Side-chain swaps in a minibinder against a DIP1984 family protein

The target is a DIP1984 family protein from Floricoccus.

Target sequence: MKLAELLMERKDIQIKLAEIKERMNSVVRIQEGDTPEIDPLVLIKQFEETNKRLVKVVETIEKANQETLMDKGKTLAQALVAREGLRRQHLFYTSVINQASEKVHRYSNSEIKDIVTVDLADLHKKKDQIAKKLREIDAKIQEKNWNIEVEEK

Starting binder sequence: SLEAQQEALAKEAKALVEEAGKAVKKMPDGKKKKELEKDVKEAKIMVEMLSNPGGMNLPADPDAALQYIIDMLQIYIDYLKEIKEEAQ

Predicted structure:
Amino acid sequence: MKLAELLMERKDIQIKLAEIKERMNSVVRIQEGDTPEIDPLVLIKQFEETNKRLVKVVETIEKANQETLMDKGKTLAQALVAREGLRRQHLFYTSVINQASEKVHRYSNSEIKDIVTVDLADLHKKKDQIAKKLREIDAKIQEKNWNIEVEEK
Amino acid sequence: SLEAQQEALAKEAKALVEEAGKAVKKMPDGKKKKELEKDVKEAKIMVEMLSNPGGMNLPADPDAALQYIIDMLQIYIDYLKEIKEEAQ
């Protein structure tokens, strides 16, 4: 199966776990004289079995990420780390630009004004360069997910 | 909610793919038009993936995954606006 299909299964399992938790919350405490909609012990068993499947799926994904080669001898796992670094850098530049552009007026009879202490034109260039790198690396990662085979366990 | 935000951004991004595509199609033939047509095509593929992200390699935590999708959709929205402006 493709790595992308296994990533879809991980998502489906996570949804199932959330649903089991929601159903459990509705039956763990009930009014005296009522009967729970479903046996709580059945829900506990379902959660435990589904969680064991999630652990195996995640282990298979992580192994595939570590073993898959991208360009220039880097692994898919390394590309994912680099992607997160680029995203963090983009978020930082966005935050700084937004803070510098914030319209905040103090009521004051003081003549002291706020100043912008950074080169905004330069920061916008850096943000755009990182956004491009982030788009490019993410596109390669997602293309790889559809092209590599993984063994189901 | 993060799900509502993702849905709204995906809808906006899809609309911008169409708008940028139309603007680029009206450009005079040449290297610049071909370059922007390729850029819009590539952005369209990624916007469609971000709209239905089940097979994407995302953070394992569901909330972190959804936040990643939101951040990337905003990046593509800004990029597509830039292409549309450049095409006009």

All structures and effects described here were predicted by computation and assessed at the binding interface, not measured.

The first mutant was Y68E. Tyr68, in the binder's third helix, lay against the target's Arg83, Arg87 and Asp138 and hydrogen-bonded to Asp138. Following the swap, predicted binding was greatly reduced, and the starting design remained the parent. The mutant could not be placed reliably on the target. Glutamate might seem a good partner for two arginines, but it probably could not replace the ring's broad surface.

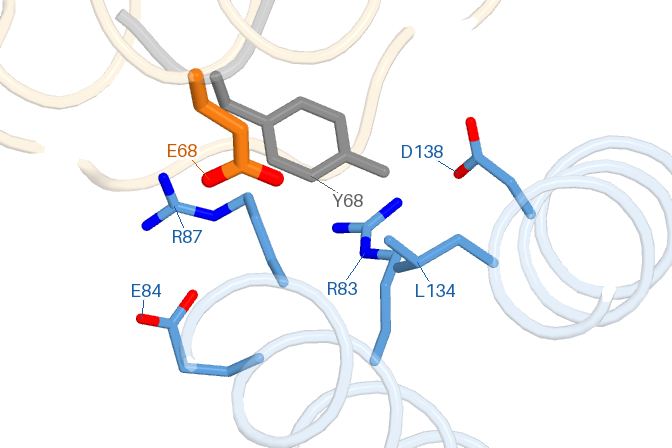
Y68E beside the target's Arg83, Arg87 and Asp138, with the old side chain gray, the new one orange and target residues blue. Dashes in these pictures mark polar contacts in a single prediction; the description keeps to bonds found in a majority of the models.

Q67E changed the neighboring Gln67, which had no consistent contact with the target. With this swap, the binder was predicted to bind more avidly, and the mutant became the parent. Glu67 only grazed the target's Arg87, but opposite charges can attract without close packing, which may explain the gain.

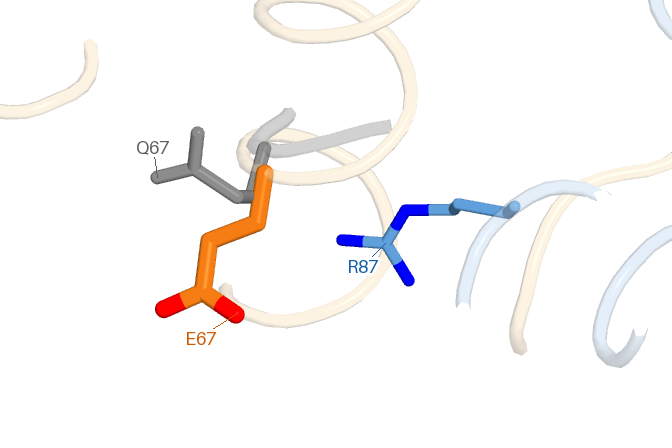
Q67E and the target's Arg87.

A60E altered the loop before the third helix, where the backbone of Ala60 hydrogen-bonded to the target's Gln14. Built from the Q67E parent, it was predicted to be neither stronger nor weaker, and was not kept. The bond survived, as one made by the main chain often can when the side chain changes.

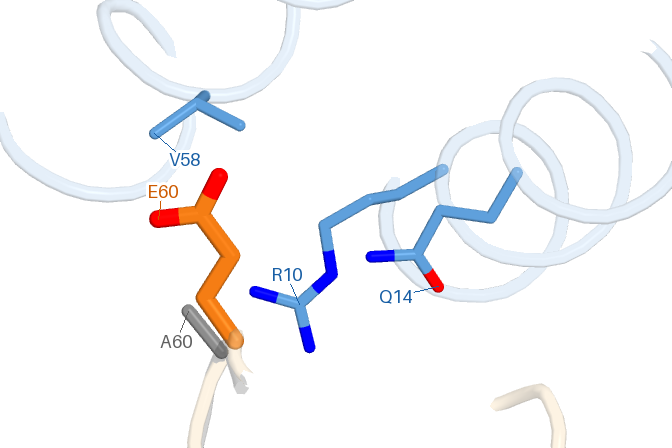
A60E with the target's Arg10, Gln14 and Val58.

P62A replaced a proline near the start of the third helix that had no lasting target contact. Its computed binding was judged worse than the parent's. Ala62 was likewise out of contact, but the binder's Asn57 lost a backbone hydrogen bond to the target's Gln142, and Tyr68 no longer rested on the target's Asp138. The rigid proline may have helped position the loop and helix.

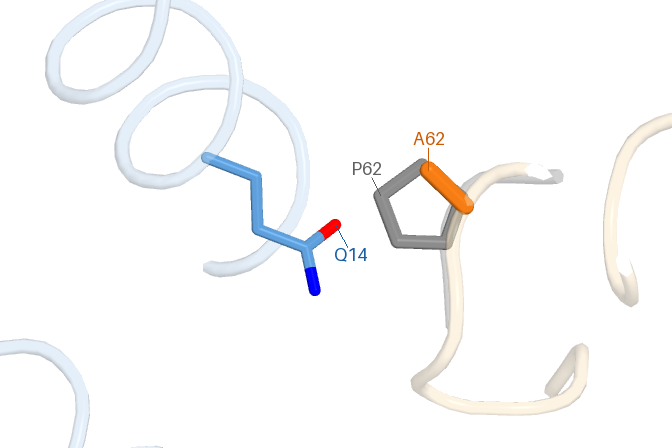
P62A and the target's Gln14.

M56F changed the loop's Met56, which lay against the target's Gln142. Following the swap, modelled binding was reduced, and the parent stayed. Phe56 touched both Gln142 and Asp138 on the target, so the wider contact did not explain the result. A stiff ring may have suited this polar patch less well than flexible methionine.

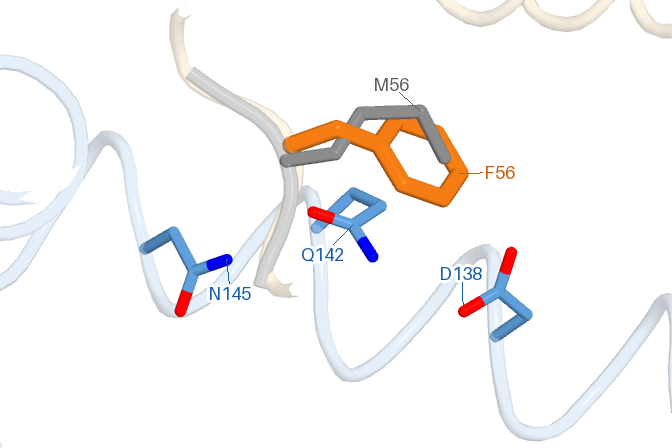
M56F with the target's Asp138, Gln142 and Asn145.

M72W enlarged Met72, a third-helix residue nestled against the target's Leu134 and Asp138. With tryptophan there, the binder was expected to bind far less avidly, and the swap was dropped. No dependable bound arrangement emerged. The bulky double ring probably did not fit the space that methionine occupied.

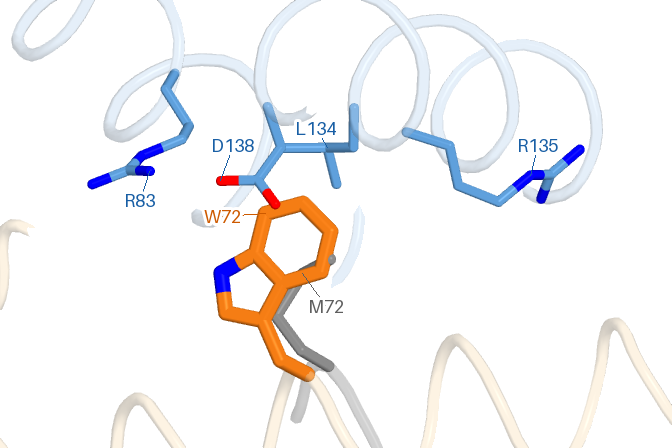
M72W among the target's Arg83, Leu134, Arg135 and Asp138.

Y76F removed the hydroxyl from Tyr76, which leaned on the target's Arg135 from the third helix. This mutant was predicted to be a weaker binder than the parent and was set aside. Phe76 still met Arg135, so the contacts offered no explanation, though the hydroxyl may have suited the polar surroundings of an arginine.

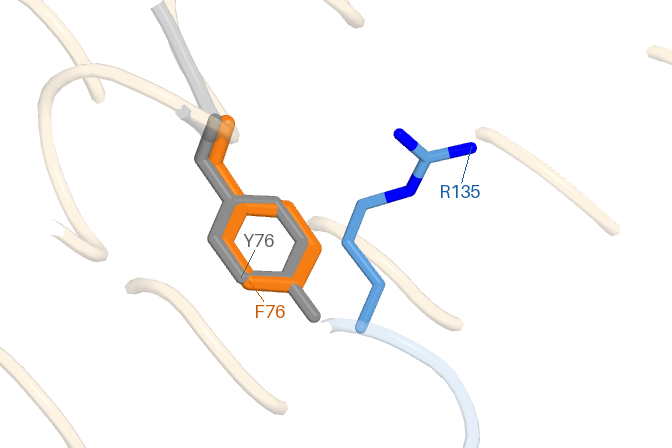
Y76F and the target's Arg135.

P53I replaced the loop's Pro53, which only brushed the target's Lys11. Its predicted binding was judged far worse, leaving the parent in place. Ile53 found no stable partner. The binder's Met46 came away from the target's Ala139, while its Met56 and Asn57 lost their contacts with the target's Gln142. Proline restricts the backbone, so its value here probably lay in shaping the loop.

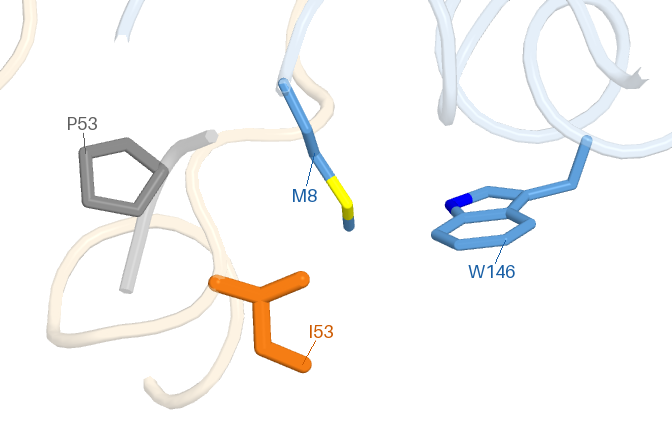
P53I with the target's Met8 and Trp146, the old binder laid onto the new pose.

Y68R returned to the tyrosine that sat against the target's Arg83, Arg87 and Asp138. Following this swap, computed binding fell sharply, and Tyr68 was retained. Arg68 formed a salt bridge with the target's Glu84 and touched Arg87, but brought positive charge close to both target arginines. The binder's Gly55 gained a backbone hydrogen bond to the target's Asn145, while the three contacts lost with P53I disappeared again. Repulsion probably compounded the loss of the ring.

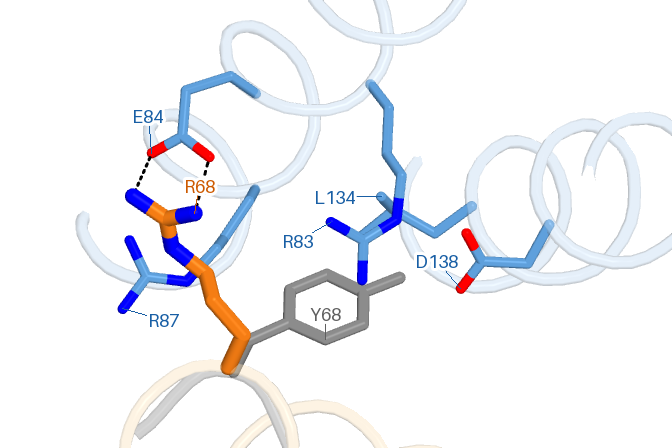
Y68R among the target's Arg83, Glu84, Arg87 and Asp138.

Y68Q put a neutral, polar side chain into the same site between the target's arginines and Asp138. With glutamine, the binder was predicted to bind much less avidly, and the parent was unchanged. Gln68 kept only the contact with Arg87. Elsewhere, the binder's Ile75 reached the target's Ala131, and Asn57 lost its bond to the target's Gln142. Acidic, basic and neutral replacements had now fared alike, suggesting that tyrosine's ring, perhaps with its hydroxyl, mattered more than charge.

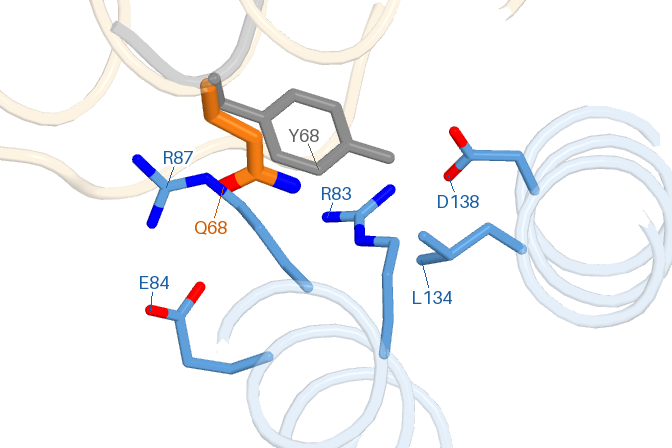
Y68Q among the target's Arg83, Glu84, Arg87 and Asp138.

L58P changed the loop's Leu58, whose backbone hydrogen-bonded to the target's Arg10. Built on Q67E, the mutant was predicted to be the stronger binder, and Q67E+L58P became the parent. Pro58 preserved that bond. The binder's Met46, Pro53 and Gly54 gained contacts with the target's Asp138, Lys11 and Asn145, respectively. In exchange, its Met56 and Asn57 gave up contacts with the target's Gln142, and Tyr68 stopped packing against Asp138. Proline may have stiffened the loop in a favorable shape.

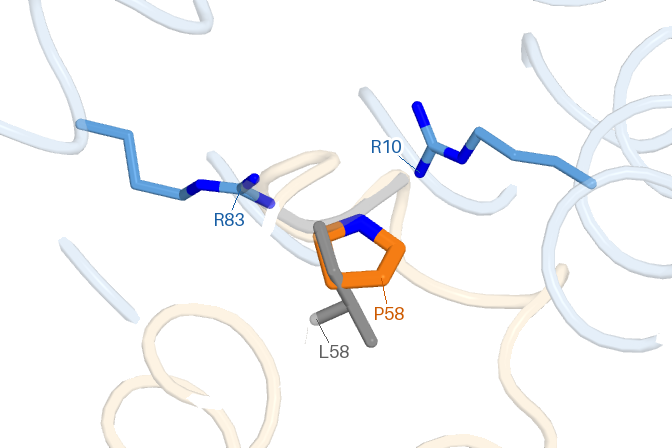
L58P with the target's Arg10 and Arg83.

I75L exchanged one isomer for another in the third helix, where Ile75 fitted against the target's His90, Ala131, Leu134 and Arg135. Against the new parent, its modelled binding was judged worse, so isoleucine stayed. Leu75 touched the same residues, but the binder's Gly54 lost its bond to the target's Asn145, and Ala60 lost contact with the target's Arg10. Moving the side chain's branch point may have shifted how the binder sat.

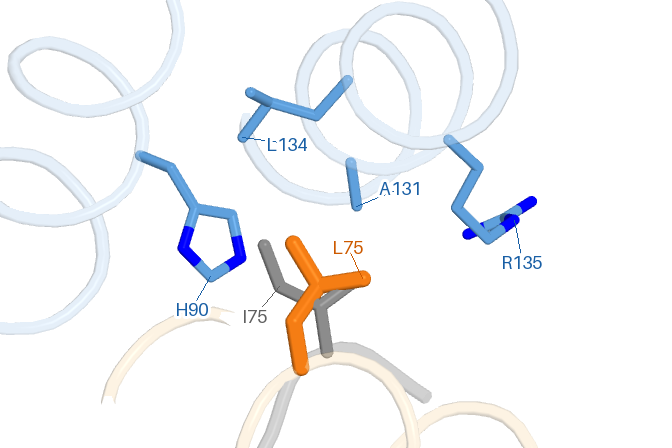
I75L among the target's His90, Ala131, Leu134 and Arg135.

P62E revisited Pro62, which in this parent rested on the target's Gln14. Following the swap, predicted binding was reduced, and proline was kept. Glu62 scarcely reached Gln14. The binder's Met46 and Met56 gained contacts with the target's Gln142, while Pro53, Gly54 and Met56 lost those with the target's Lys11, Asn145 and Asp138, respectively. As with alanine, the likely cost was losing proline's constraint on the backbone.

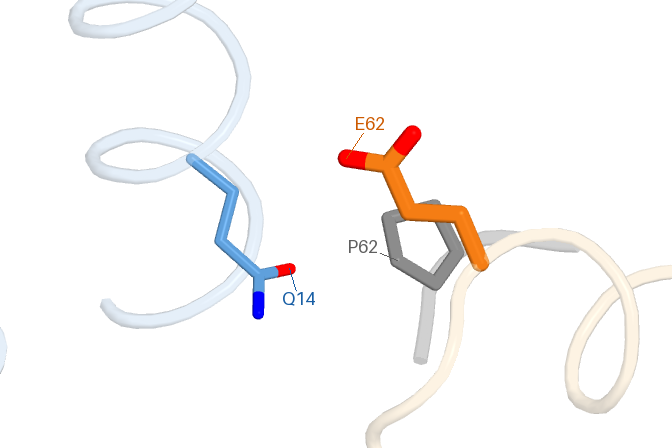
P62E and the target's Gln14.

Y68E was then made in the Q67E+L58P parent, where Tyr68 hydrogen-bonded to the target's Arg83 and Asp138 and lay against Arg83 and Arg87. With glutamate, the binder was expected to bind far less avidly, and the swap was discarded. Once again no trustworthy placement was found, suggesting that the accumulated swaps had not relieved the dependence on tyrosine.

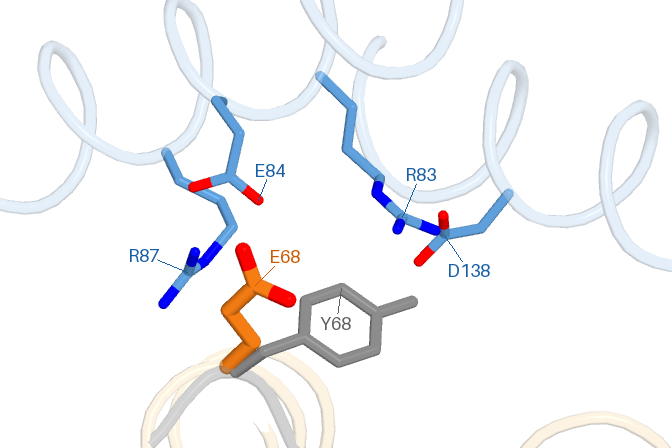
Y68E with the target's Arg83, Glu84, Arg87 and Asp138, the mutant laid onto the earlier design's pose.

I69A trimmed Ile69, a third-helix residue with no regular target contact. The mutant was predicted to be a stronger binder than the parent and replaced it. Ala69 also stayed clear of the target. The binder's Met46 and Met56 gained contacts with the target's Gln142, while Pro53, Gly54 and Met56 lost theirs. These were the same shifts seen with P62E, which had the opposite outcome, so they could not explain the gain. A smaller side chain may have let the binder's own helices and loop settle differently.

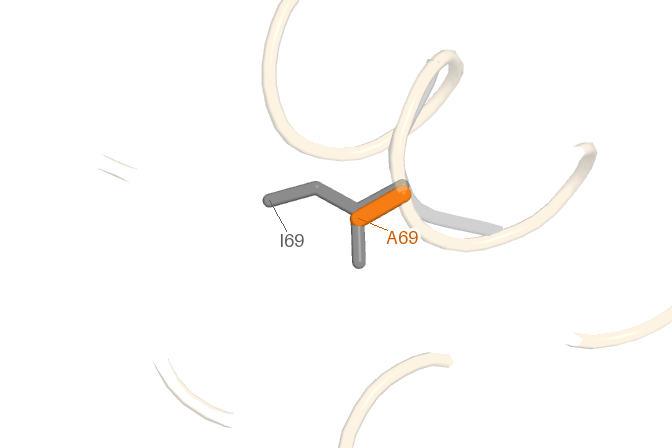
I69A, with no target residue close enough to be drawn.

The best design overall was Q67E+L58P+I69A. It was predicted to bind far better than the starting design, and its interface was modelled with confidence.

Final binder sequence: SLEAQQEALAKEAKALVEEAGKAVKKMPDGKKKKELEKDVKEAKIMVEMLSNPGGMNPPADPDAALEYAIDMLQIYIDYLKEIKEEAQ

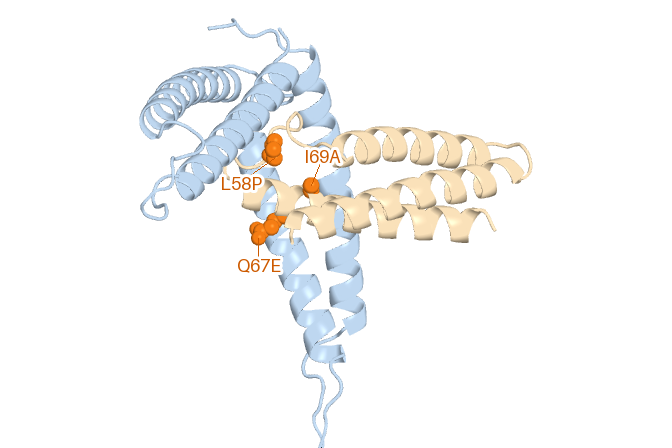
The whole final complex, with the target pale blue, the binder pale orange and side chains that differ from the start shown as orange spheres.

For this helical site, the predictions favor a binder whose third helix carries Tyr68 against the target's Arg83, Arg87 and Asp138, flexible Met72 against Leu134 and Asp138, branched Ile75 against His90, Ala131, Leu134 and Arg135, and Tyr76 against Arg135. They also favor acidic side chains near the target's Arg87, where the binder's Glu67 helped and its Asp71, never varied, formed a salt bridge.

Away from that helix, the modelled interface relied on the loop's hydrogen bonds, many through its backbone, and on methionines at binder positions 46, 49 and 56 around the target's Gln142. Of that methionine cluster, only Met56 was tested. The predictions favor prolines at binder positions 53, 58 and 62 and a small residue at 69, while position 60 tolerated glutamate. They argue against replacing Tyr68 with a charged or amide side chain, putting aromatic bulk at 56 or 72, and assuming that swaps as conservative as I75L or Y76F come without cost.